Target, a reverse transcriptase zinc-binding domain-containing protein from Solanaceae: MNVLKHSFISWLVMRKKLLTKDRTLKMKITEDSDCMLCVGNTESIEHLFFECTYSRLCLAEVLKWLGMNIQNMEVTGIWRRMTRIAKGKIERSFTKAVLAAVIYHIWKARNESIWRKRVPRPQVVLEQIQHACKYRCLEIIQKKKSKGNMS

Starting design, a 73-residue minibinder: DFIKEFVKLFNSNESIRKKFFKYFGLDNPYEQKEVAETLESLSKEELSEEEEKEFSEGINEFFKELIKEELSK

Here is the predicted structure of the unmutated complex.
């Protein structure tokens, strides 16, 4: 139940601070820079989270699940559009939680792929994201009800 | 520098390091090593005032949860 774990990783991604393989190769920490979630691409922050076919599939399915129709967006564009659609503080807080959950679980899938030498099925990742989003939604709604019920 | 001080604490205190990993769901050694390297990299960067504030707020939330857990024992 720790929404902050998603926020830390998403912050690293959004501020371009996460050490992806393209960076660790230059630092001579790793021996290759290949993306483990797709074939034939270098792992950069931009690729892993926003260009990789695996990650775009996960994001597209999450957006479809939420009833959103967002296309051909870079990271900042997707973030901006989702926050624009969210009209209130609660909706914006939920939108941020959704994006953080997507980033976090793609990162976990990438780590699992490296650690276990096996790429998780995108449906597994989608289910993890959906569970995180549902839990966060209930938490936000209960906070709102507590304040509203008392006024 | 808040970030440098946090990274120094993280590197020198096994208990804090383990609780940090648990809090952020870092379950395997690969993730733990990569996050530790990312933190070290952050401590060497010139972060904007906004970035420093965001980082410190996130770490303060971690410490608040840590203290809450210790008080509930």
């Amino acid at each position: 139940m720790n929404v902050l774990k998603h926020s830390f990783i998403s912050w690293l991604v959004m501020r371009k601070k996460l050490l992806t393989k393209d960076r660790t190769l230059k630092m001579k920490i790793t021996e290759d820079s290949d993306c483990m979630l797709c074939v034939g691409n270098t792992e950069s922050i931009e690729h892993l989270f926003f260009e990789c076919t695996y990650s775009r599939l996960c994001l597209a399915e999450v957006l479809k699940w939420l009833g959103m129709n967002i296309q051909n967006m870079e990271v900042t564009g997707i973030w901006r559009r989702m926050t624009r659609i969210a009209k209130g503080k609660i909706e914006r807080s939920f939108t941020k939680a959704v994006l953080a959950a997507v980033i976090y679980h793609i990162w976990k899938a990438r780590n699992e792929s490296i650690w276990r030498k096996r790429v998780p099925r995108p449906q597994v990742v989608l289910e993890q994201i959906q569970h995180a989003c549902k839990y966060r939604c209930l938490e936000i709604i209960q906070k709102k009800k507590s304040k509203g019920n008392m006024s | 520098d808040f970030i440098k001080e946090f990274v120094k604490l993280f590197n020198s205190n096994e208990s804090i390091r383990k609780k940090f990993f648990k809090y952020f769901g870092l379950d395997n050694p690969y993730e733990q090593k990569e996050v530790a390297e990312t933190l070290e990299s952050l401590s060497k960067e010139e972060l904007s005032e906004e970035e420093e504030k965001e980082f410190s707020e996130g770490i303060n939330e971690f410490f608040k949860e840590l203290i809450k857990e210790e008080l509930s024992k």

The site was a mostly helical surface where the target's hydrophobic Leu4, Phe8, Trp11, Leu12, Leu19, Trp107, Ile114 and Trp115 lay among the positively charged Arg15, Lys17, Arg23, Lys108 and Arg110. The binder met it with helices 2, 3 and 4 and their connecting loops. All structures and binding effects described here were computed, and none was measured. Each variant was built on, and compared with, the best design so far, called the template.

The first mutation, S41V, raised predicted affinity and was carried forward. In binder helix 3, both serine and valine rested against the target's Leu19, and valine plausibly gave that leucine a better nonpolar partner. The binder's Tyr30 also gained a hydrogen bond to target Arg110, so the benefit may not have been entirely local.

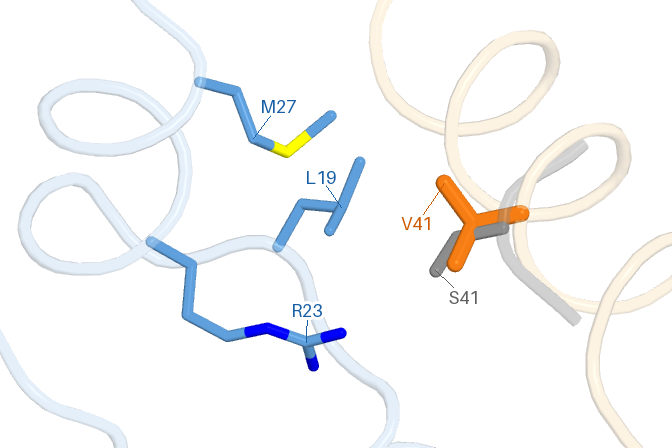
S41V beside target Leu19, Arg23 and Met27, with the old side chain in gray, the new one in orange and target residues in blue. In every panel, a dashed line is a polar contact in that particular model; the text follows the consensus of the predictions, so the two can differ.

K8E left predicted affinity about the same, and the template stood. Neither lysine nor glutamate at this helix 1 position had a lasting contact with the target, which probably explains why reversing the charge mattered so little.

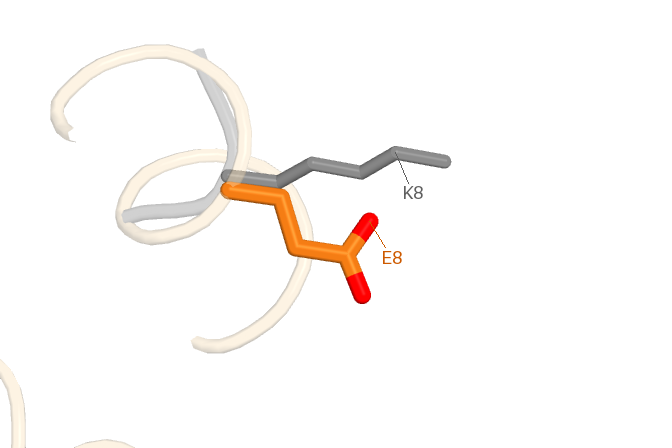
K8E, with no target residue near enough to be drawn.

With E34R, the design was more likely to bind, by the model, and became the template. The helix 3 glutamate had formed a salt bridge with target Arg110, whereas arginine only grazed the target's Leu19, Thr24, Ile29 and Thr30. Trading an ion pair for such faint contacts does not explain the gain.

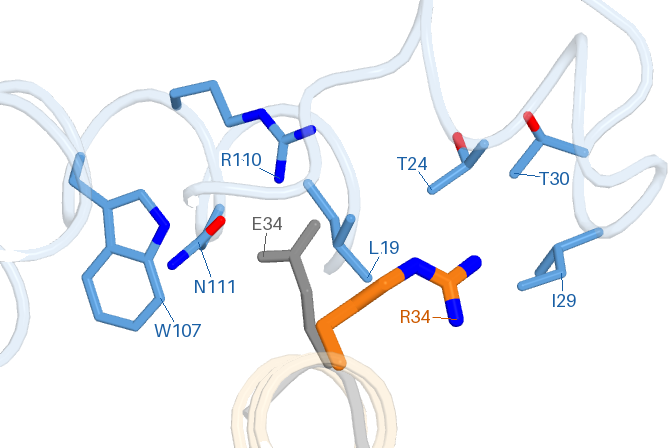
E34R among target Leu19, Thr24, Ile29, Thr30 and Arg110.

Predicted affinity was far lower for L47D, which was discarded. Leu47, in the binder loop between helices 3 and 4, had only brushed target Lys17, yet with aspartate the binder could no longer be placed reliably on the target. The leucine may support the binder's own fold, a job for which a short, charged side chain is poorly suited.

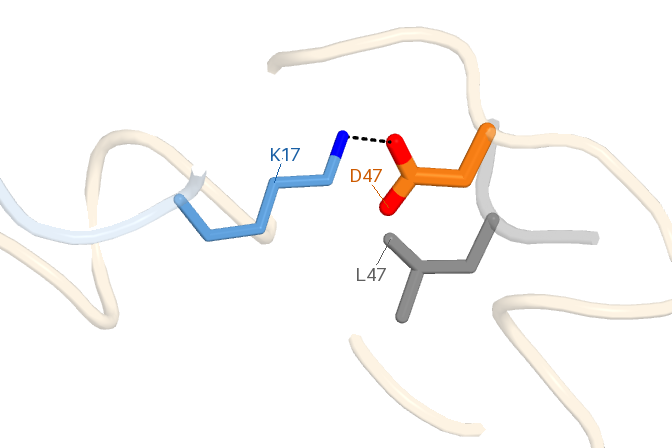
L47D next to target Lys17.

E61V made no real difference to predicted affinity and was not kept. Glutamate at this helix 4 position had been in marginal contact with target Leu4. Valine, although a better chemical match for leucine, found no steady partner.

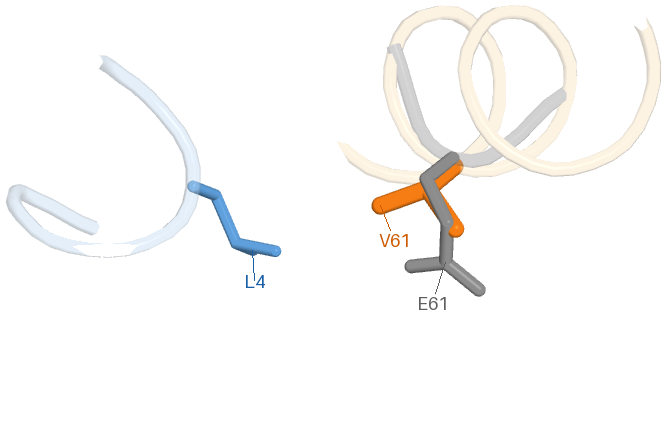
E61V near target Leu4.

The pair Y23M and F55M made the design less likely to bind, by the model, so the template was unchanged. In helix 2, Tyr23 had skimmed the target's Asn2, Leu4 and Lys5, and methionine skimmed only the latter two. In helix 4, Met55 lay against target Trp11 as phenylalanine had.

Elsewhere, binder Phe20 lost its packing with target Phe8, and binder Glu31 with target Trp107, while the binder's Phe24 and Leu42 settled against target Leu4 and Trp11, respectively. A backbone hydrogen bond to target Tyr104 moved from binder Gly25 to Phe24. The losses at aromatic residues may have outweighed the gains, but neither mutation could be blamed alone.

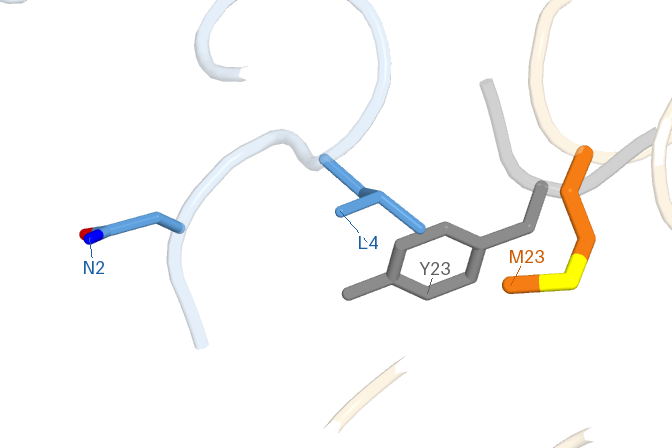
Y23M beside target Asn2 and Leu4.

P29W with Y30Q lowered predicted affinity sharply, and both were dropped. At the start of helix 3, Pro29 had sat against target Trp115, while Tyr30 had covered the target's Asn111, Ile114 and Trp115 and hydrogen-bonded to its Arg110. The new tryptophan made no stable contact, and glutamine kept only Trp115.

The binder's Leu26 and Val35 also came away from target Trp107, although its Arg34 now leaned on that ring, and binder Glu31 lost its hydrogen bond to target Asn111. Together the mutations appear to have unseated this end of the helix, perhaps because a broad ring and a rigid helix start were removed at once.

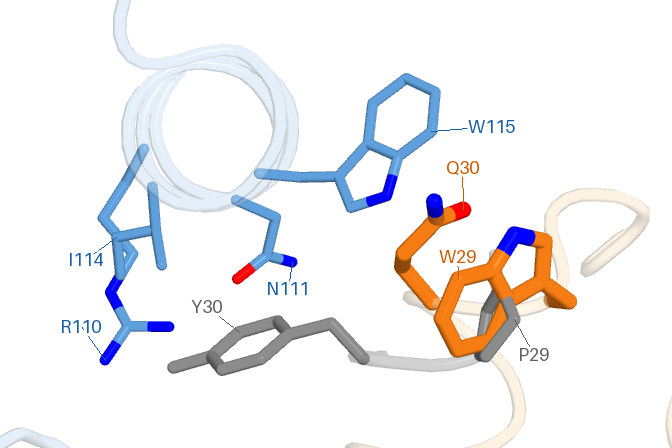
P29W and Y30Q with target Arg110, Asn111, Ile114 and Trp115.

Y23I with G58I gave higher predicted affinity, and this variant became the template. Ile23 nestled against target Leu4, which tyrosine had hardly reached. In helix 4, Gly58 had made no steady contact, whereas isoleucine reached both Phe8 and Trp11 of the target. Binder Phe24 gained packing against target Leu4, and binder Leu42 against target Trp11.

A branched hydrocarbon probably filled empty space beside the two rings, and replacing glycine may also have steadied the helix. Neither mutation was tried alone, so the credit belongs to the pair.

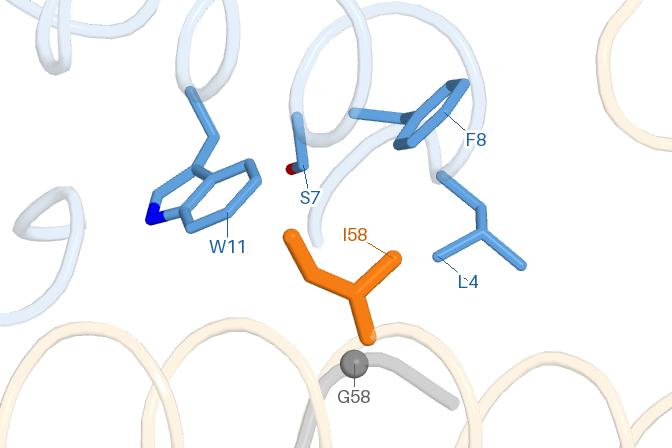
G58I with target Leu4, Ser7, Phe8 and Trp11.

After E54D, predicted affinity was essentially unchanged, and the template kept its glutamate. The shorter helix 4 side chain still lay against target Trp11 and hydrogen-bonded to it, but lost the salt bridge to target Arg15. The bridge from binder Glu51 to target Lys17 also disappeared. These ion pairs seemed to add little, as is common where water competes for charged groups.

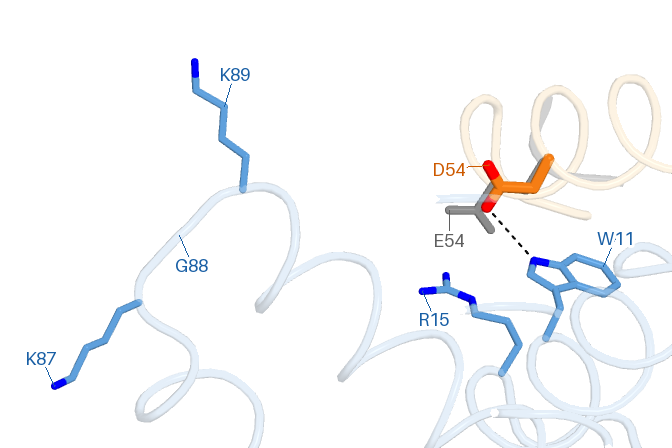
E54D with target Trp11, Arg15, Lys87, Gly88 and Lys89.

The L42I variant was about as likely to bind as the template, by the model, and was set aside. Both isomers at this helix 3 position touched the target's Trp11 and Lys17, suggesting that the branching of the side chain mattered little.

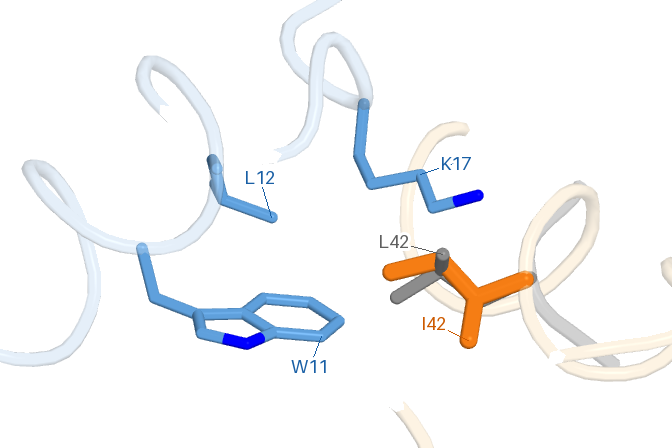
L42I beside target Trp11, Leu12 and Lys17.

K18E had no clear effect on predicted affinity and was not adopted. This helix 2 position had no persistent target contact with either residue. As at binder position 8, added negative charge away from the interface brought no evident benefit, despite the basic site.

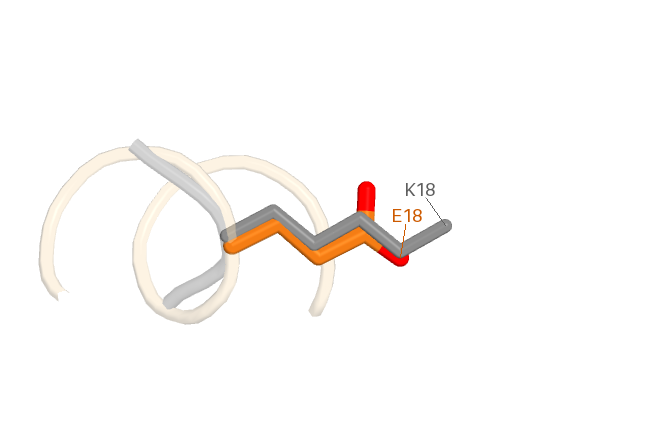
K18E, with no target residue within drawing distance.

Combining E31G and L47F left predicted affinity level, so the template stayed. In helix 3, Glu31 had lain along the target's Trp107, Lys108 and Asn111, with a salt bridge to the lysine and a hydrogen bond to the asparagine. Glycine kept only faint contact with Trp107 and Asn111. In the preceding binder loop, Gly25 and Asp27 lost their polar links to target Lys108, Leu26 left target Trp107, and Asp27 came near the like-charged target Glu112.

In return, Phe47 rested on target Lys17, and binder Leu26 and Asn28 found target Ile9 and Asn111, respectively. Gains may have offset losses, though this variant could not separate them.

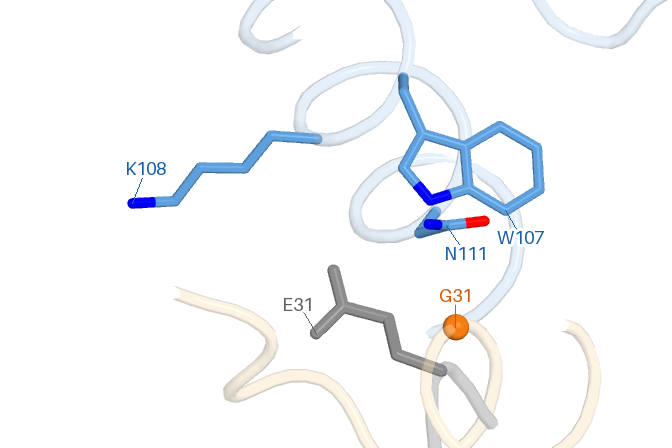
E31G with target Trp107, Lys108 and Asn111.

Predicted affinity hardly moved with E50V, which was not retained. In the template, this helix 4 glutamate only grazed target Arg15, and valine did the same, so there was apparently little to lose with the charge.

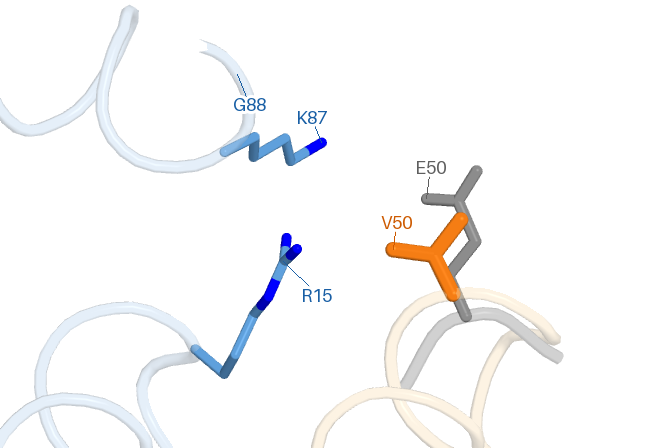
E50V near target Arg15, Lys87 and Gly88.

P29L was neutral for predicted affinity, and proline stayed in the template. Leucine made weaker contact with target Trp115 than proline had. Proline was therefore not essential, which suggests that the earlier drop with P29W and Y30Q came from tryptophan's bulk, the loss of tyrosine, or both.

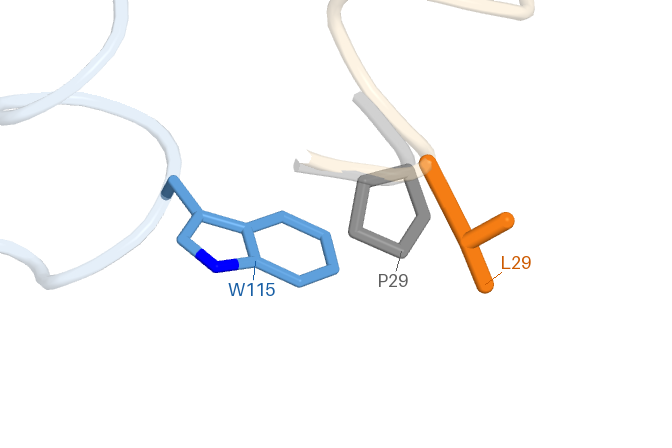
P29L beside target Trp115.

With E50Q and F55M, the design was no more or less likely to bind, by the model, and neither was carried forward. Gln50 remained at the fringe of target Arg15. Met55 kept the contact with target Trp11 and added Phe8, while binder Glu45 and Glu51 gained packing against target Lys17 and Trp11, respectively. A flexible hydrophobic side chain could evidently stand in for the ring here. That casts some suspicion on Y23M in the earlier pair, although the template had since changed.

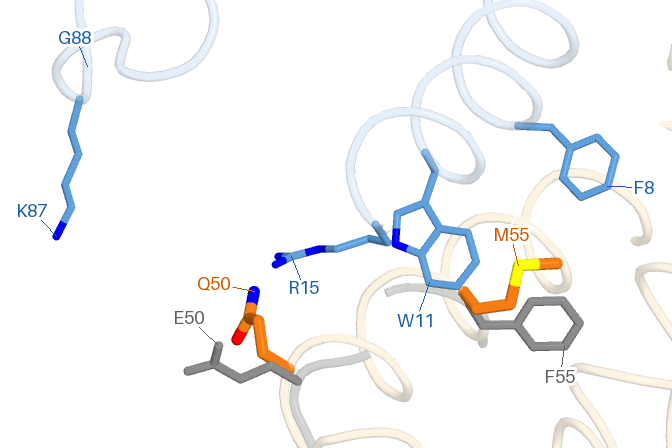
E50Q and F55M with target Phe8, Trp11 and Arg15.

E31N lowered predicted affinity and was rejected. Asparagine still touched the target's Trp107 and Asn111 and kept the hydrogen bond to the latter, but lost both the packing and the salt bridge with target Lys108. Binder Gly25 lost its backbone hydrogen bond to that lysine, and binder Tyr30 lost its hydrogen bond to target Arg110 and its contact with Trp115.

Glutamate's reach and charge probably helped organize this region. Glycine lacks both and had been tolerated, but only alongside L47F, which may have compensated.

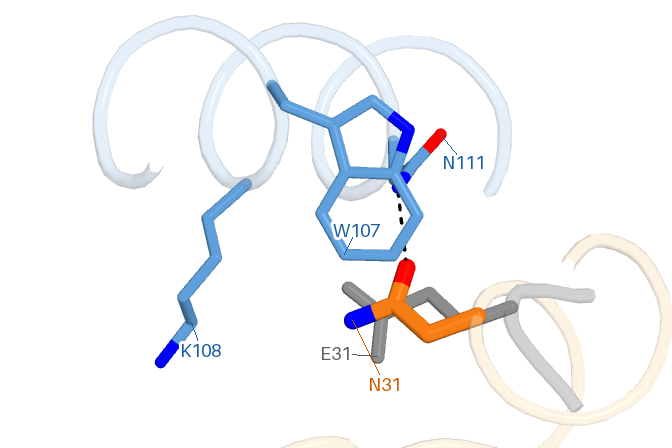
E31N with target Trp107, Lys108 and Asn111.

Y30F with E50R produced about the same predicted affinity, leaving the template in place. Phe30 gave up the contact and hydrogen bond with target Arg110 but still covered the target's Asn111, Ile114 and Trp115, suggesting that the ring mattered more than the hydroxyl. Arg50 brought a positive charge close to target Arg15 without an evident penalty.

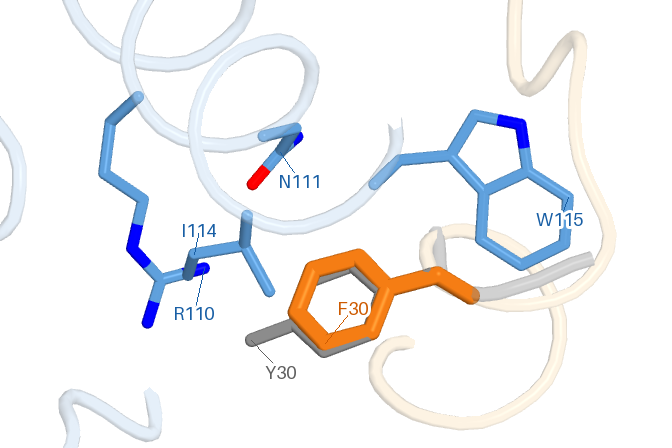
Y30F with target Arg110, Asn111, Ile114 and Trp115.

For Y30W with R34D, predicted affinity matched the template's closely, and the pair was not taken up. Trp30 covered the same target residues as phenylalanine had and likewise lacked the hydrogen bond, while Asp34 formed a salt bridge with target Arg110. Binder Phe24 gained a backbone hydrogen bond to target Tyr104, and binder Val41 regained packing against target Leu19. An acid at position 34 was thus tolerated in this pairing, so the earlier gain from E34R cannot be read as a simple need for positive charge.

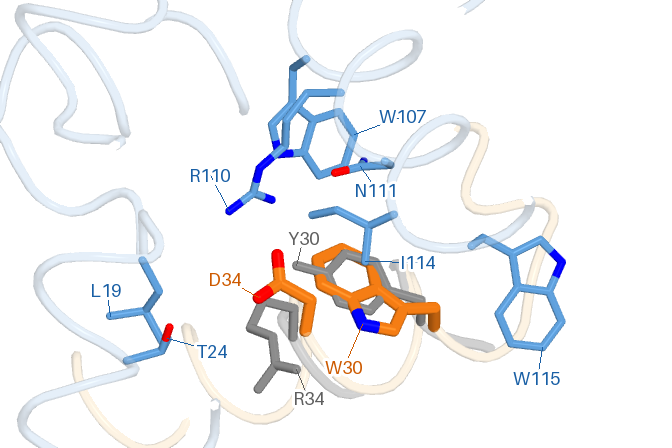
Y30W and R34D with target Leu19, Trp107, Arg110, Asn111, Ile114 and Trp115.

The best design overall carried Y23I, E34R, S41V and G58I. Its predicted affinity was far higher than that of the starting design, and its interface was modelled with confidence.

Final sequence: DFIKEFVKLFNSNESIRKKFFKIFGLDNPYEQKRVAETLEVLSKEELSEEEEKEFSEIINEFFKELIKEELSK

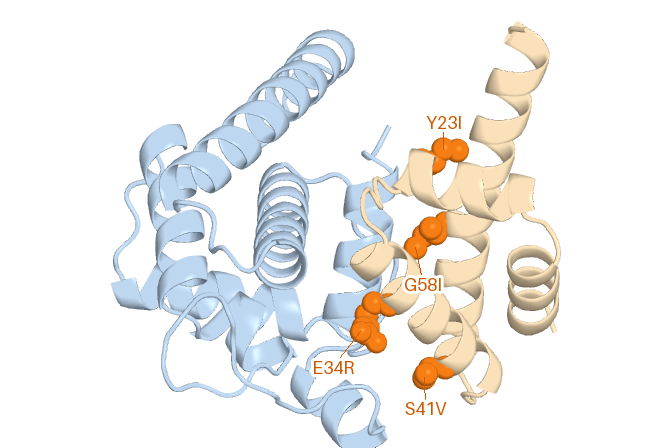
The whole final complex, with the target in pale blue, the binder in pale orange and the side chains that differ from the start as orange spheres.

Against this target, the predictions favor broad hydrophobic cover of its Leu4, Phe8 and Trp11, supplied by the binder's Phe20, Ile23, Phe24, Leu42, Phe55 and Ile58. The two isoleucines helped as a pair, and similar nonpolar residues were tolerated at 42 and 55. Near target Leu19, valine was preferred to serine at binder position 41, and arginine to glutamate at 34, the latter for unclear reasons.

Around the target's Trp107 and Trp115, the predictions favor an aromatic ring at binder position 30 and glutamate at 31. That glutamate joined binder Gly25 and Asp27 in holding target Lys108, while binder Leu26 and Val35 covered Trp107. Charge changes at binder positions 8, 18, 50 and 61 offered little. The changes to avoid, by the model, are aspartate in place of the hydrophobic residue at 47, asparagine at 31, and the combinations P29W with Y30Q and Y23M with F55M.